The target is a bacterial DUF4160 domain-containing protein; the sequence shown may be only one domain of it. The binder is an antibody Fv, a heavy chain (H:) paired with a light chain (L:). Every structure and every verdict below comes out of computation; no binding has been measured in a laboratory.

Target: MPTVLNVFGYRFFFYSNDHDPPHIHVEKGNATAKFLLRPIELVKSKGFGAKDLKEIRKFIELYQLTLERSWNEYFDNK

Starting design: VH: DVQLQESGPSLVKPSQTLSLTCSVTGDSVTDINLSWIRKFPGNRLEYMGYVDFDGLTYYNPSLKSRISITRDTSKNQYYLDLNSVTTEDTATYYCANLLNGYWGQGTLVTVSA VL: DIVLTQSPATLSVTPGNSVSLSCRASQSVVELVHWYQQKSHESPRLLIKYATTLQSGIPSRFRGRGRGTRFRLSINSVETEDFGMYFCQQLNGNNITFGGGTKLEIK

Residues are counted sequentially along each chain shown, not by an antibody numbering scheme. A prefix marks a binder residue; a residue without one belongs to the target.

In the starting model, the heavy chain covers a charged patch. H:Asp31 and H:Asp52 form salt bridges with Lys51 and Lys28, and H:Phe53 lies over Lys51, Asp52 and Glu55. The light chain covers a greasier one. L:Leu32 packs against Leu5, Val7 and Tyr63, L:Leu91 and L:Ile96 rest on Phe8, and L:Asn92 and L:Gly93 hydrogen-bond to the backbone of Asn6. This design is the first "current lead".

Problem: How does predicted binding shift, if at all, for a candidate with asparagine in place of H:Ser35 (CDR-H1) and valine in place of L:Asn92 (CDR-L3)?

Solution: It is predicted to shift downward, so the current lead stays. H:Ser35 only grazes Phe8, while the side chain of L:Asn92 hydrogen-bonds to the backbone of Asn6. Valine cannot make that bond, a plausible cause, though the mutations are not separated and the new contacts cannot be read reliably.

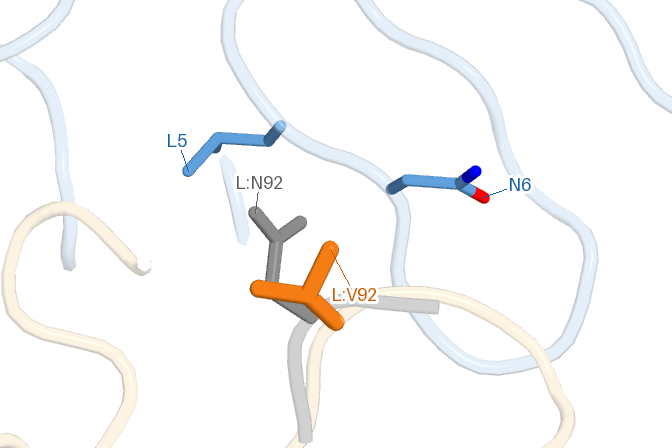
Valine in place of L:Asn92, laid onto the earlier design's pose, with the old side chain gray, the new one orange, and target residues Leu5 and Asn6 blue. Here and below, any dashes link polar atoms that lie close in one sampled model; the text goes by what most predictions agree on, which may be fewer bonds.

Problem: What verdict do you give proline in place of H:Asp54 (CDR-H2) together with leucine in place of L:Tyr50 (CDR-L2)?

Solution: Unfavourable; binding is predicted to go down, and the lead is unchanged. H:Asp54 sits near the like-charged Asp52, and L:Tyr50 packs on Leu62 and Tyr63. Proline removes the repulsion, but leucine gives up an aromatic ring, which may cost more. The pair cannot be untangled.

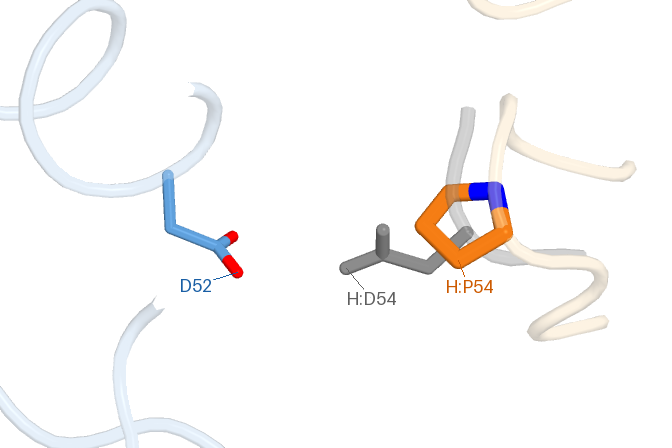
Proline in place of H:Asp54, laid onto the earlier design's pose, with target residue Asp52.

Problem: Do isoleucine in place of L:Leu32 (CDR-L1) and tyrosine in place of L:Gly93 (CDR-L3) tend to improve or spoil predicted binding?

Solution: They tend to spoil it, by the model's reckoning, and the candidate is dropped. L:Leu32 packs on Leu5, Val7 and Tyr63; L:Gly93 pairs backbone to backbone with Asn6. A bulky side chain at 93 may disturb that close pairing, but the altered contacts are not modelled confidently and either mutation could be responsible.

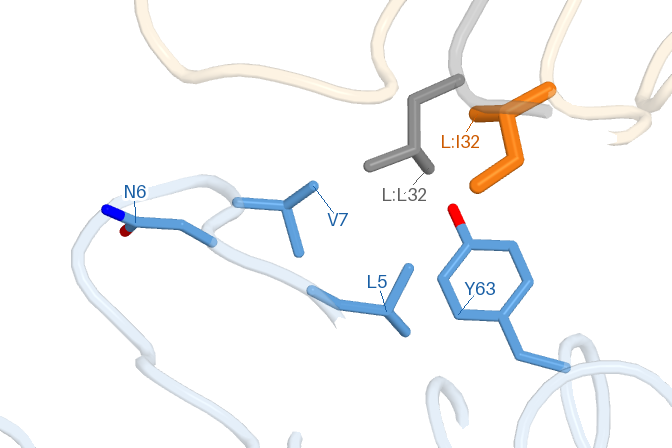
Isoleucine in place of L:Leu32, with target residues Leu5, Asn6, Val7 and Tyr63.

Problem: What does threonine in place of L:Glu31 (CDR-L1) do to the binder's predicted affinity?

Solution: Nothing meaningful; predicted affinity holds steady, and the current lead is kept. The glutamate's hydrogen bond to Thr66 gives way to one from threonine to Tyr63. Nearby, L:Tyr50 gains packing on Phe59 but loses it on Tyr63, and L:Leu32 loses Leu5. Gains and losses may roughly cancel.

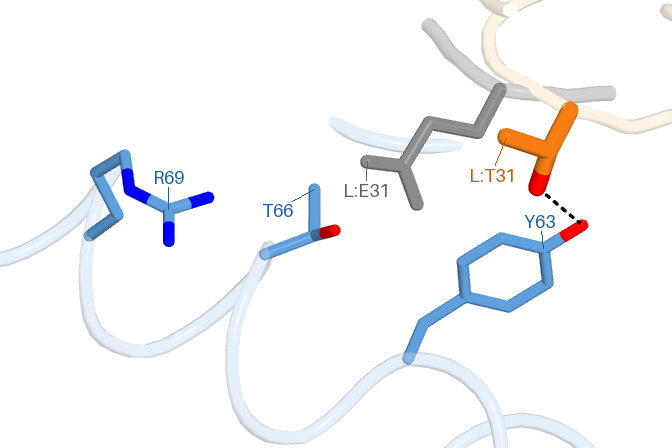
Threonine in place of L:Glu31, with target residues Tyr63, Thr66 and Arg69.

Problem: How does predicted binding shift, if at all, with asparagine in place of H:Asp54 and glutamine in place of L:Leu32?

Solution: It is predicted to shift downward, so neither mutation is carried forward. Asparagine removes a negative charge beside Asp52, which should do no harm. Glutamine puts a polar group where leucine packs on Leu5, Val7 and Tyr63, and is the likelier culprit, but this candidate alone cannot prove it.

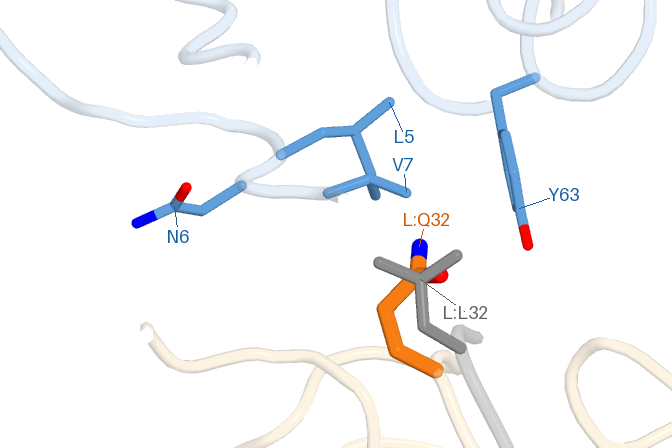
Glutamine in place of L:Leu32, laid onto the earlier design's pose, with target residues Leu5, Asn6, Val7 and Tyr63.

Problem: What verdict do you give isoleucine in place of H:Asn33 (CDR-H1) with glutamate in place of L:Asn94 (CDR-L3)?

Solution: Favourable; binding is predicted to go up, and this candidate becomes the current lead. H:Asn33 merely grazes Phe8, whereas isoleucine packs on it, a sensible match of greasy surfaces. L:Asn94 gives up a hydrogen bond to the backbone of Gly9, and glutamate makes only slight contact with Asn6. H:Tyr50 also gains a hydrogen bond to the backbone of Phe8. The contacts favour isoleucine as the source, but the two are not tested apart.

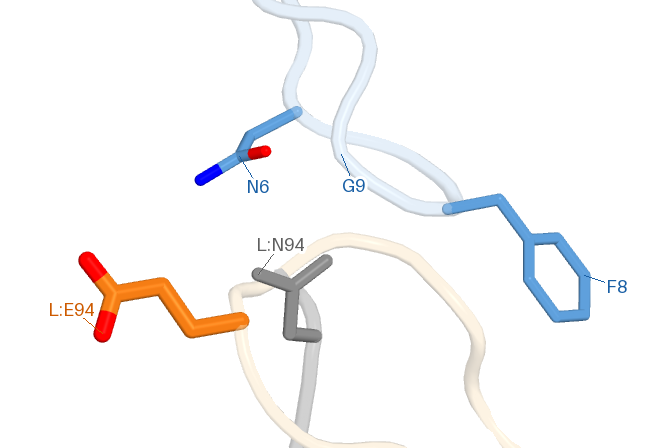
Glutamate in place of L:Asn94, with target residues Asn6, Phe8 and Gly9.

Problem: Does leucine in place of L:Gly93, made on the new lead, tend to improve or spoil predicted binding?

Solution: It tends to spoil it, the prediction says, and the lead stays. The backbone pairing with Asn6 disappears, leaving leucine with only slight contact there. The neighbouring hydrogen bond from L:Asn92 goes too, as does L:Val30's packing on Leu5. A new hydrogen bond from H:Tyr50 to the backbone of Gly9 does not seem to compensate. Leucine's bulk probably has no room here.

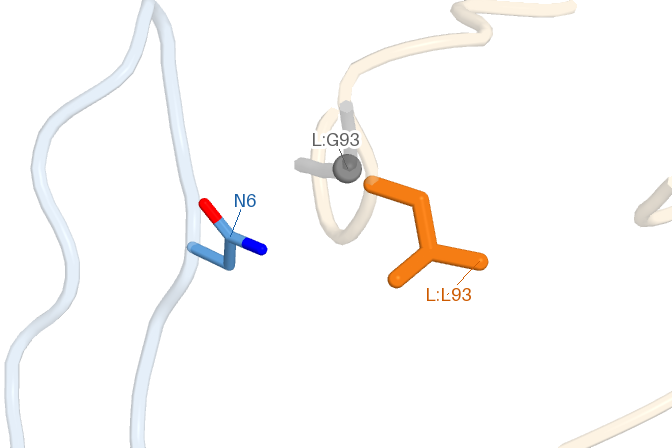
Leucine in place of L:Gly93, with target residue Asn6.

Problem: What does glutamine in place of L:Leu91 (CDR-L3) do to predicted affinity?

Solution: It lowers it, according to the model, and the candidate is set aside. In the current lead, L:Leu91 lightly touches Asn6 and Val7; it packed on Phe8 in the starting design. Glutamine is similar in length but polar, so it probably suits this greasy neighbourhood less well. Its own contacts are too uncertain to describe.

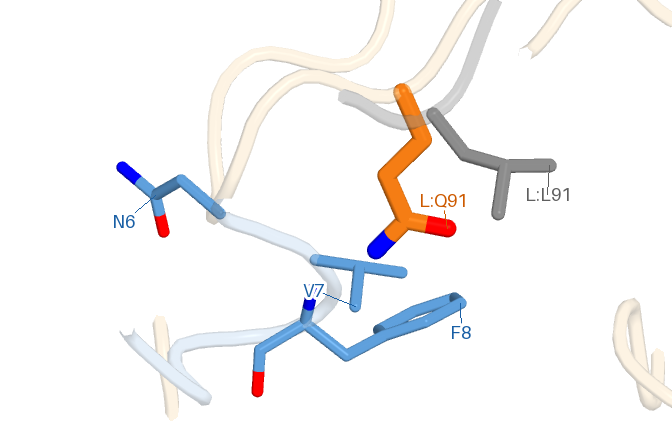
Glutamine in place of L:Leu91, laid onto the earlier design's pose, with target residues Asn6, Val7 and Phe8.

Problem: How does predicted binding shift, if at all, with asparagine in place of H:Asp54 as the only mutation?

Solution: It is predicted to shift upward, and asparagine is carried forward in a new lead. Aspartate places a negative charge near the equally negative Asp52. Asparagine, almost the same size but neutral, hydrogen-bonds to Asp52 instead. Turning a repulsion into an attraction is the probable reason.

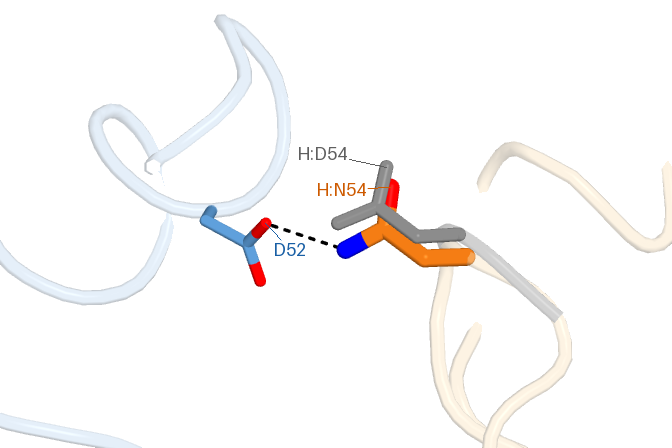
Asparagine in place of H:Asp54, with target residue Asp52.

Problem: What verdict do you give threonine in place of L:Glu31, now tried on the current lead?

Solution: Very favourable; predicted binding goes up by a large margin, and threonine joins the lead. Glutamate's packing on Tyr63 and hydrogen bond to Thr66 are replaced by a hydrogen bond to Tyr63. Elsewhere, H:Tyr50 gains a hydrogen bond to Lys28 and L:Tyr50 packs on Phe59. The same mutation was neutral on the starting design, so its value seems to depend on the surrounding sequence; the contacts do not fully show why.

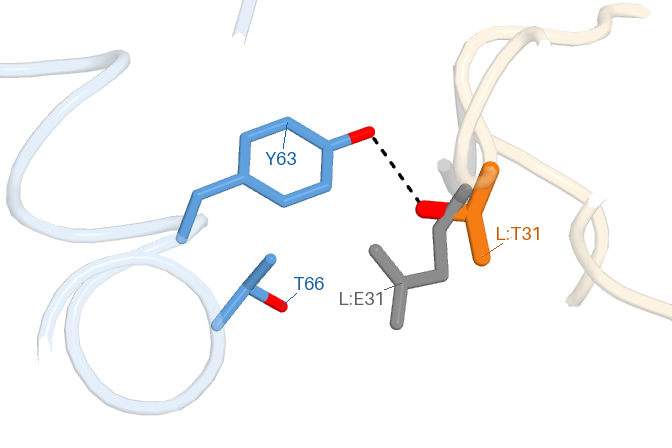
Threonine in place of L:Glu31, with target residues Tyr63 and Thr66.

Problem: Does tyrosine in place of L:Ile96 (CDR-L3) tend to improve or spoil predicted binding?

Solution: It is expected to spoil it, so isoleucine remains. Tyrosine still packs on Phe8 and even adds a hydrogen bond to its backbone. But H:Tyr50 exchanges its bond to Lys28 for one to the backbone of Gly9, and L:Asn92 loses its bond to Asn6. The larger ring may be pushing its neighbours out of place.

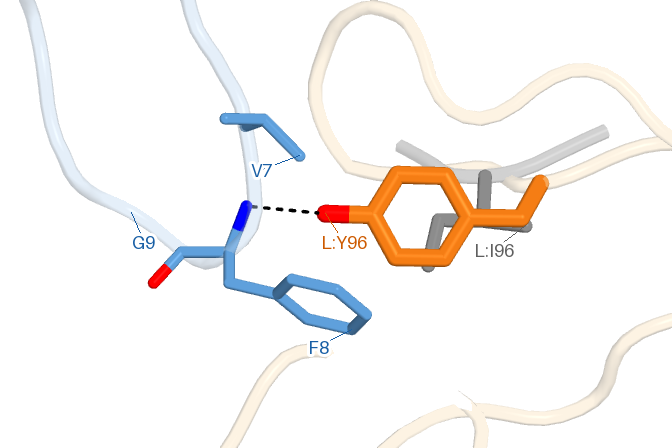
Tyrosine in place of L:Ile96, with target residues Val7, Phe8 and Gly9.

Problem: What does tyrosine in place of L:Leu32 do to predicted affinity?

Solution: It lowers it greatly, by prediction, and the lead is unchanged. Leucine packs on Tyr63 in the current lead. Tyrosine is larger and carries a hydroxyl, so it may fit this spot poorly, but no trustworthy view of its contacts is available.

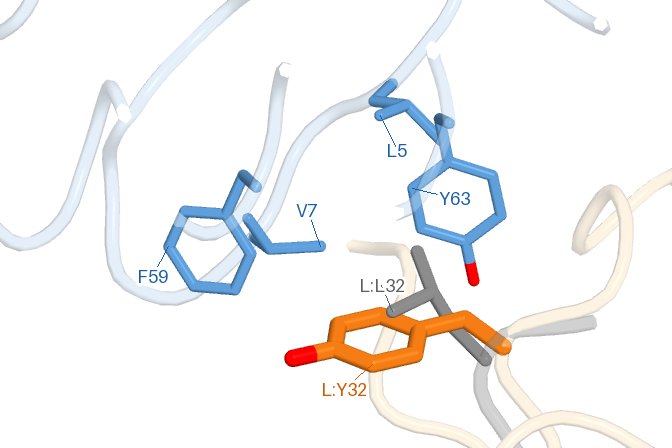
Tyrosine in place of L:Leu32, with target residues Leu5, Val7, Phe59 and Tyr63.

Problem: How does predicted binding shift, if at all, with valine in place of H:Ile33 and serine in place of L:Leu32?

Solution: It is predicted to shift sharply downward, and both mutations are discarded. Valine keeps the packing on Phe8. Serine swaps leucine's packing on Tyr63 for a hydrogen bond to it, giving up greasy surface, which is the likelier loss. H:Tyr50 also loses its bond to Lys28. The shares of blame remain unproven.

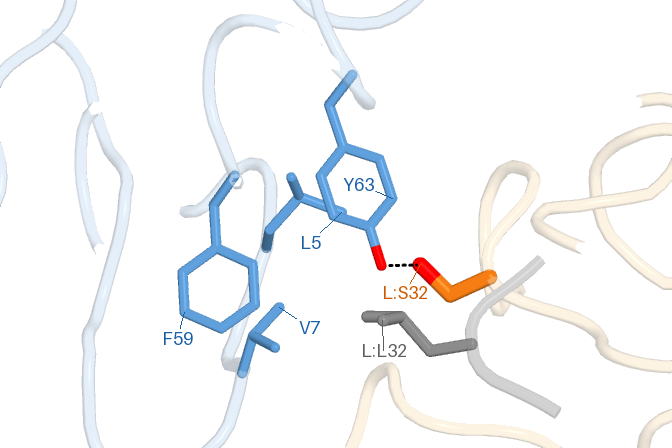
Serine in place of L:Leu32, with target residues Leu5, Val7, Phe59 and Tyr63.

Problem: What verdict do you give phenylalanine in place of L:Leu32?

Solution: Strongly unfavourable; predicted binding goes down by a large margin, and leucine stays. Yet phenylalanine packs on more of the target: Leu5, Val7, Phe59 and Tyr63. H:Tyr50, meanwhile, loses its hydrogen bond to Lys28. Perhaps the bigger ring shifts the pose, but the local contacts do not explain so large a drop.

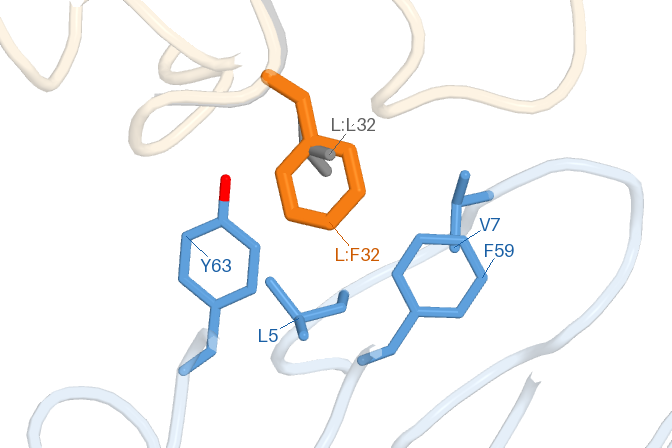
Phenylalanine in place of L:Leu32, with target residues Leu5, Val7, Phe59 and Tyr63.

Problem: Does methionine in place of H:Asn54 tend to improve or spoil predicted binding?

Solution: It is predicted to spoil it badly, so asparagine is retained. Methionine packs on Lys28, Phe48 and Asp52, but cannot replace asparagine's hydrogen bond to Asp52. Beside a charged residue, a polar partner probably counts for more than extra greasy contact.

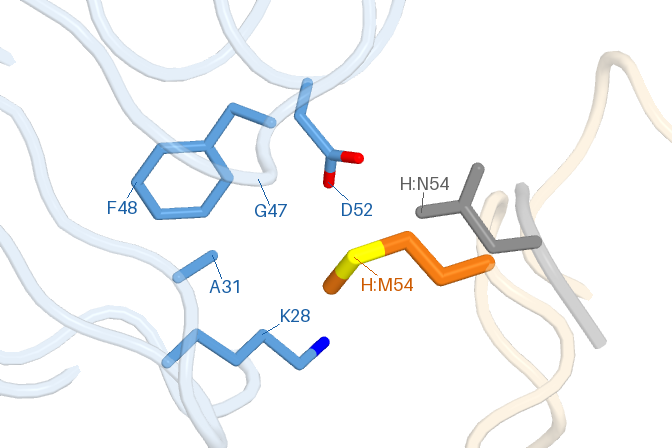
Methionine in place of H:Asn54, with target residues Lys28, Ala31, Gly47, Phe48 and Asp52.

Problem: What does serine in place of L:Glu94 do to predicted affinity?

Solution: It lowers it, the model suggests, and glutamate stays. Both side chains only skim Asn6, so direct contact does not explain the result. The accompanying losses lie elsewhere: H:Tyr50's hydrogen bond to Lys28 and L:Leu91's packing on Phe8.

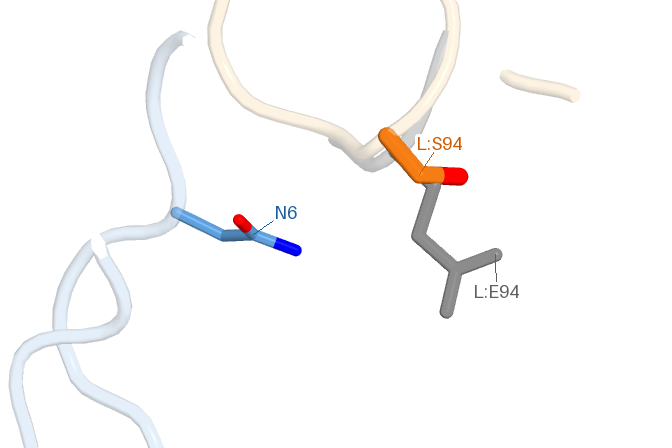
Serine in place of L:Glu94, with target residue Asn6.

The overall best is therefore the lead that already carries H:Ile33, H:Asn54, L:Thr31 and L:Glu94. It is predicted to bind far better than the starting design, though its modelled interface earns only moderate confidence.

Final design: VH: DVQLQESGPSLVKPSQTLSLTCSVTGDSVTDIILSWIRKFPGNRLEYMGYVDFNGLTYYNPSLKSRISITRDTSKNQYYLDLNSVTTEDTATYYCANLLNGYWGQGTLVTVSA VL: DIVLTQSPATLSVTPGNSVSLSCRASQSVVTLVHWYQQKSHESPRLLIKYATTLQSGIPSRFRGRGRGTRFRLSINSVETEDFGMYFCQQLNGENITFGGGTKLEIK

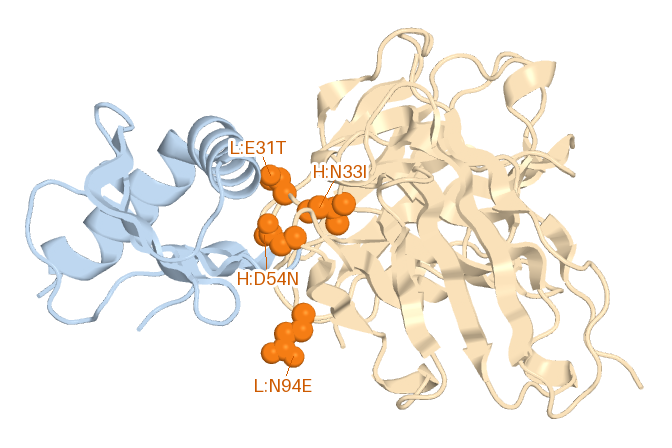
The whole final complex, with the target pale blue, the binder pale orange, and the side chains that differ from the start shown as orange spheres.

What does this target want from a binder? On the heavy chain, the predictions favour acids facing its lysines: H:Asp31 for Lys51 and H:Asp52 for Lys28, both kept throughout and never tested. Position H:54, beside Asp52, wants a neutral polar side chain; asparagine outranks both aspartate and methionine. A greasy residue at H:33 suits Phe8, although isoleucine's benefit was never separated from that of L:Glu94.

On the light chain, L:32 wants leucine. Tyrosine and phenylalanine each fail alone, and isoleucine, glutamine and serine fail in pairs, so more packing is no guarantee of a better design. L:93 wants glycine, whose backbone pairs with Asn6. L:91 and L:96 favour the greasy leucine and isoleucine over glutamine and tyrosine respectively. L:Asn92 is best kept for its bond to Asn6, though its one replacement came in a pair. Threonine at L:31 helps greatly in the later background but not in the first, and glutamate at L:94 beats serine for reasons the contacts leave open.

Above all, the predictions advise against placing a negative charge next to Asp52, crowding L:93, or altering L:Leu32.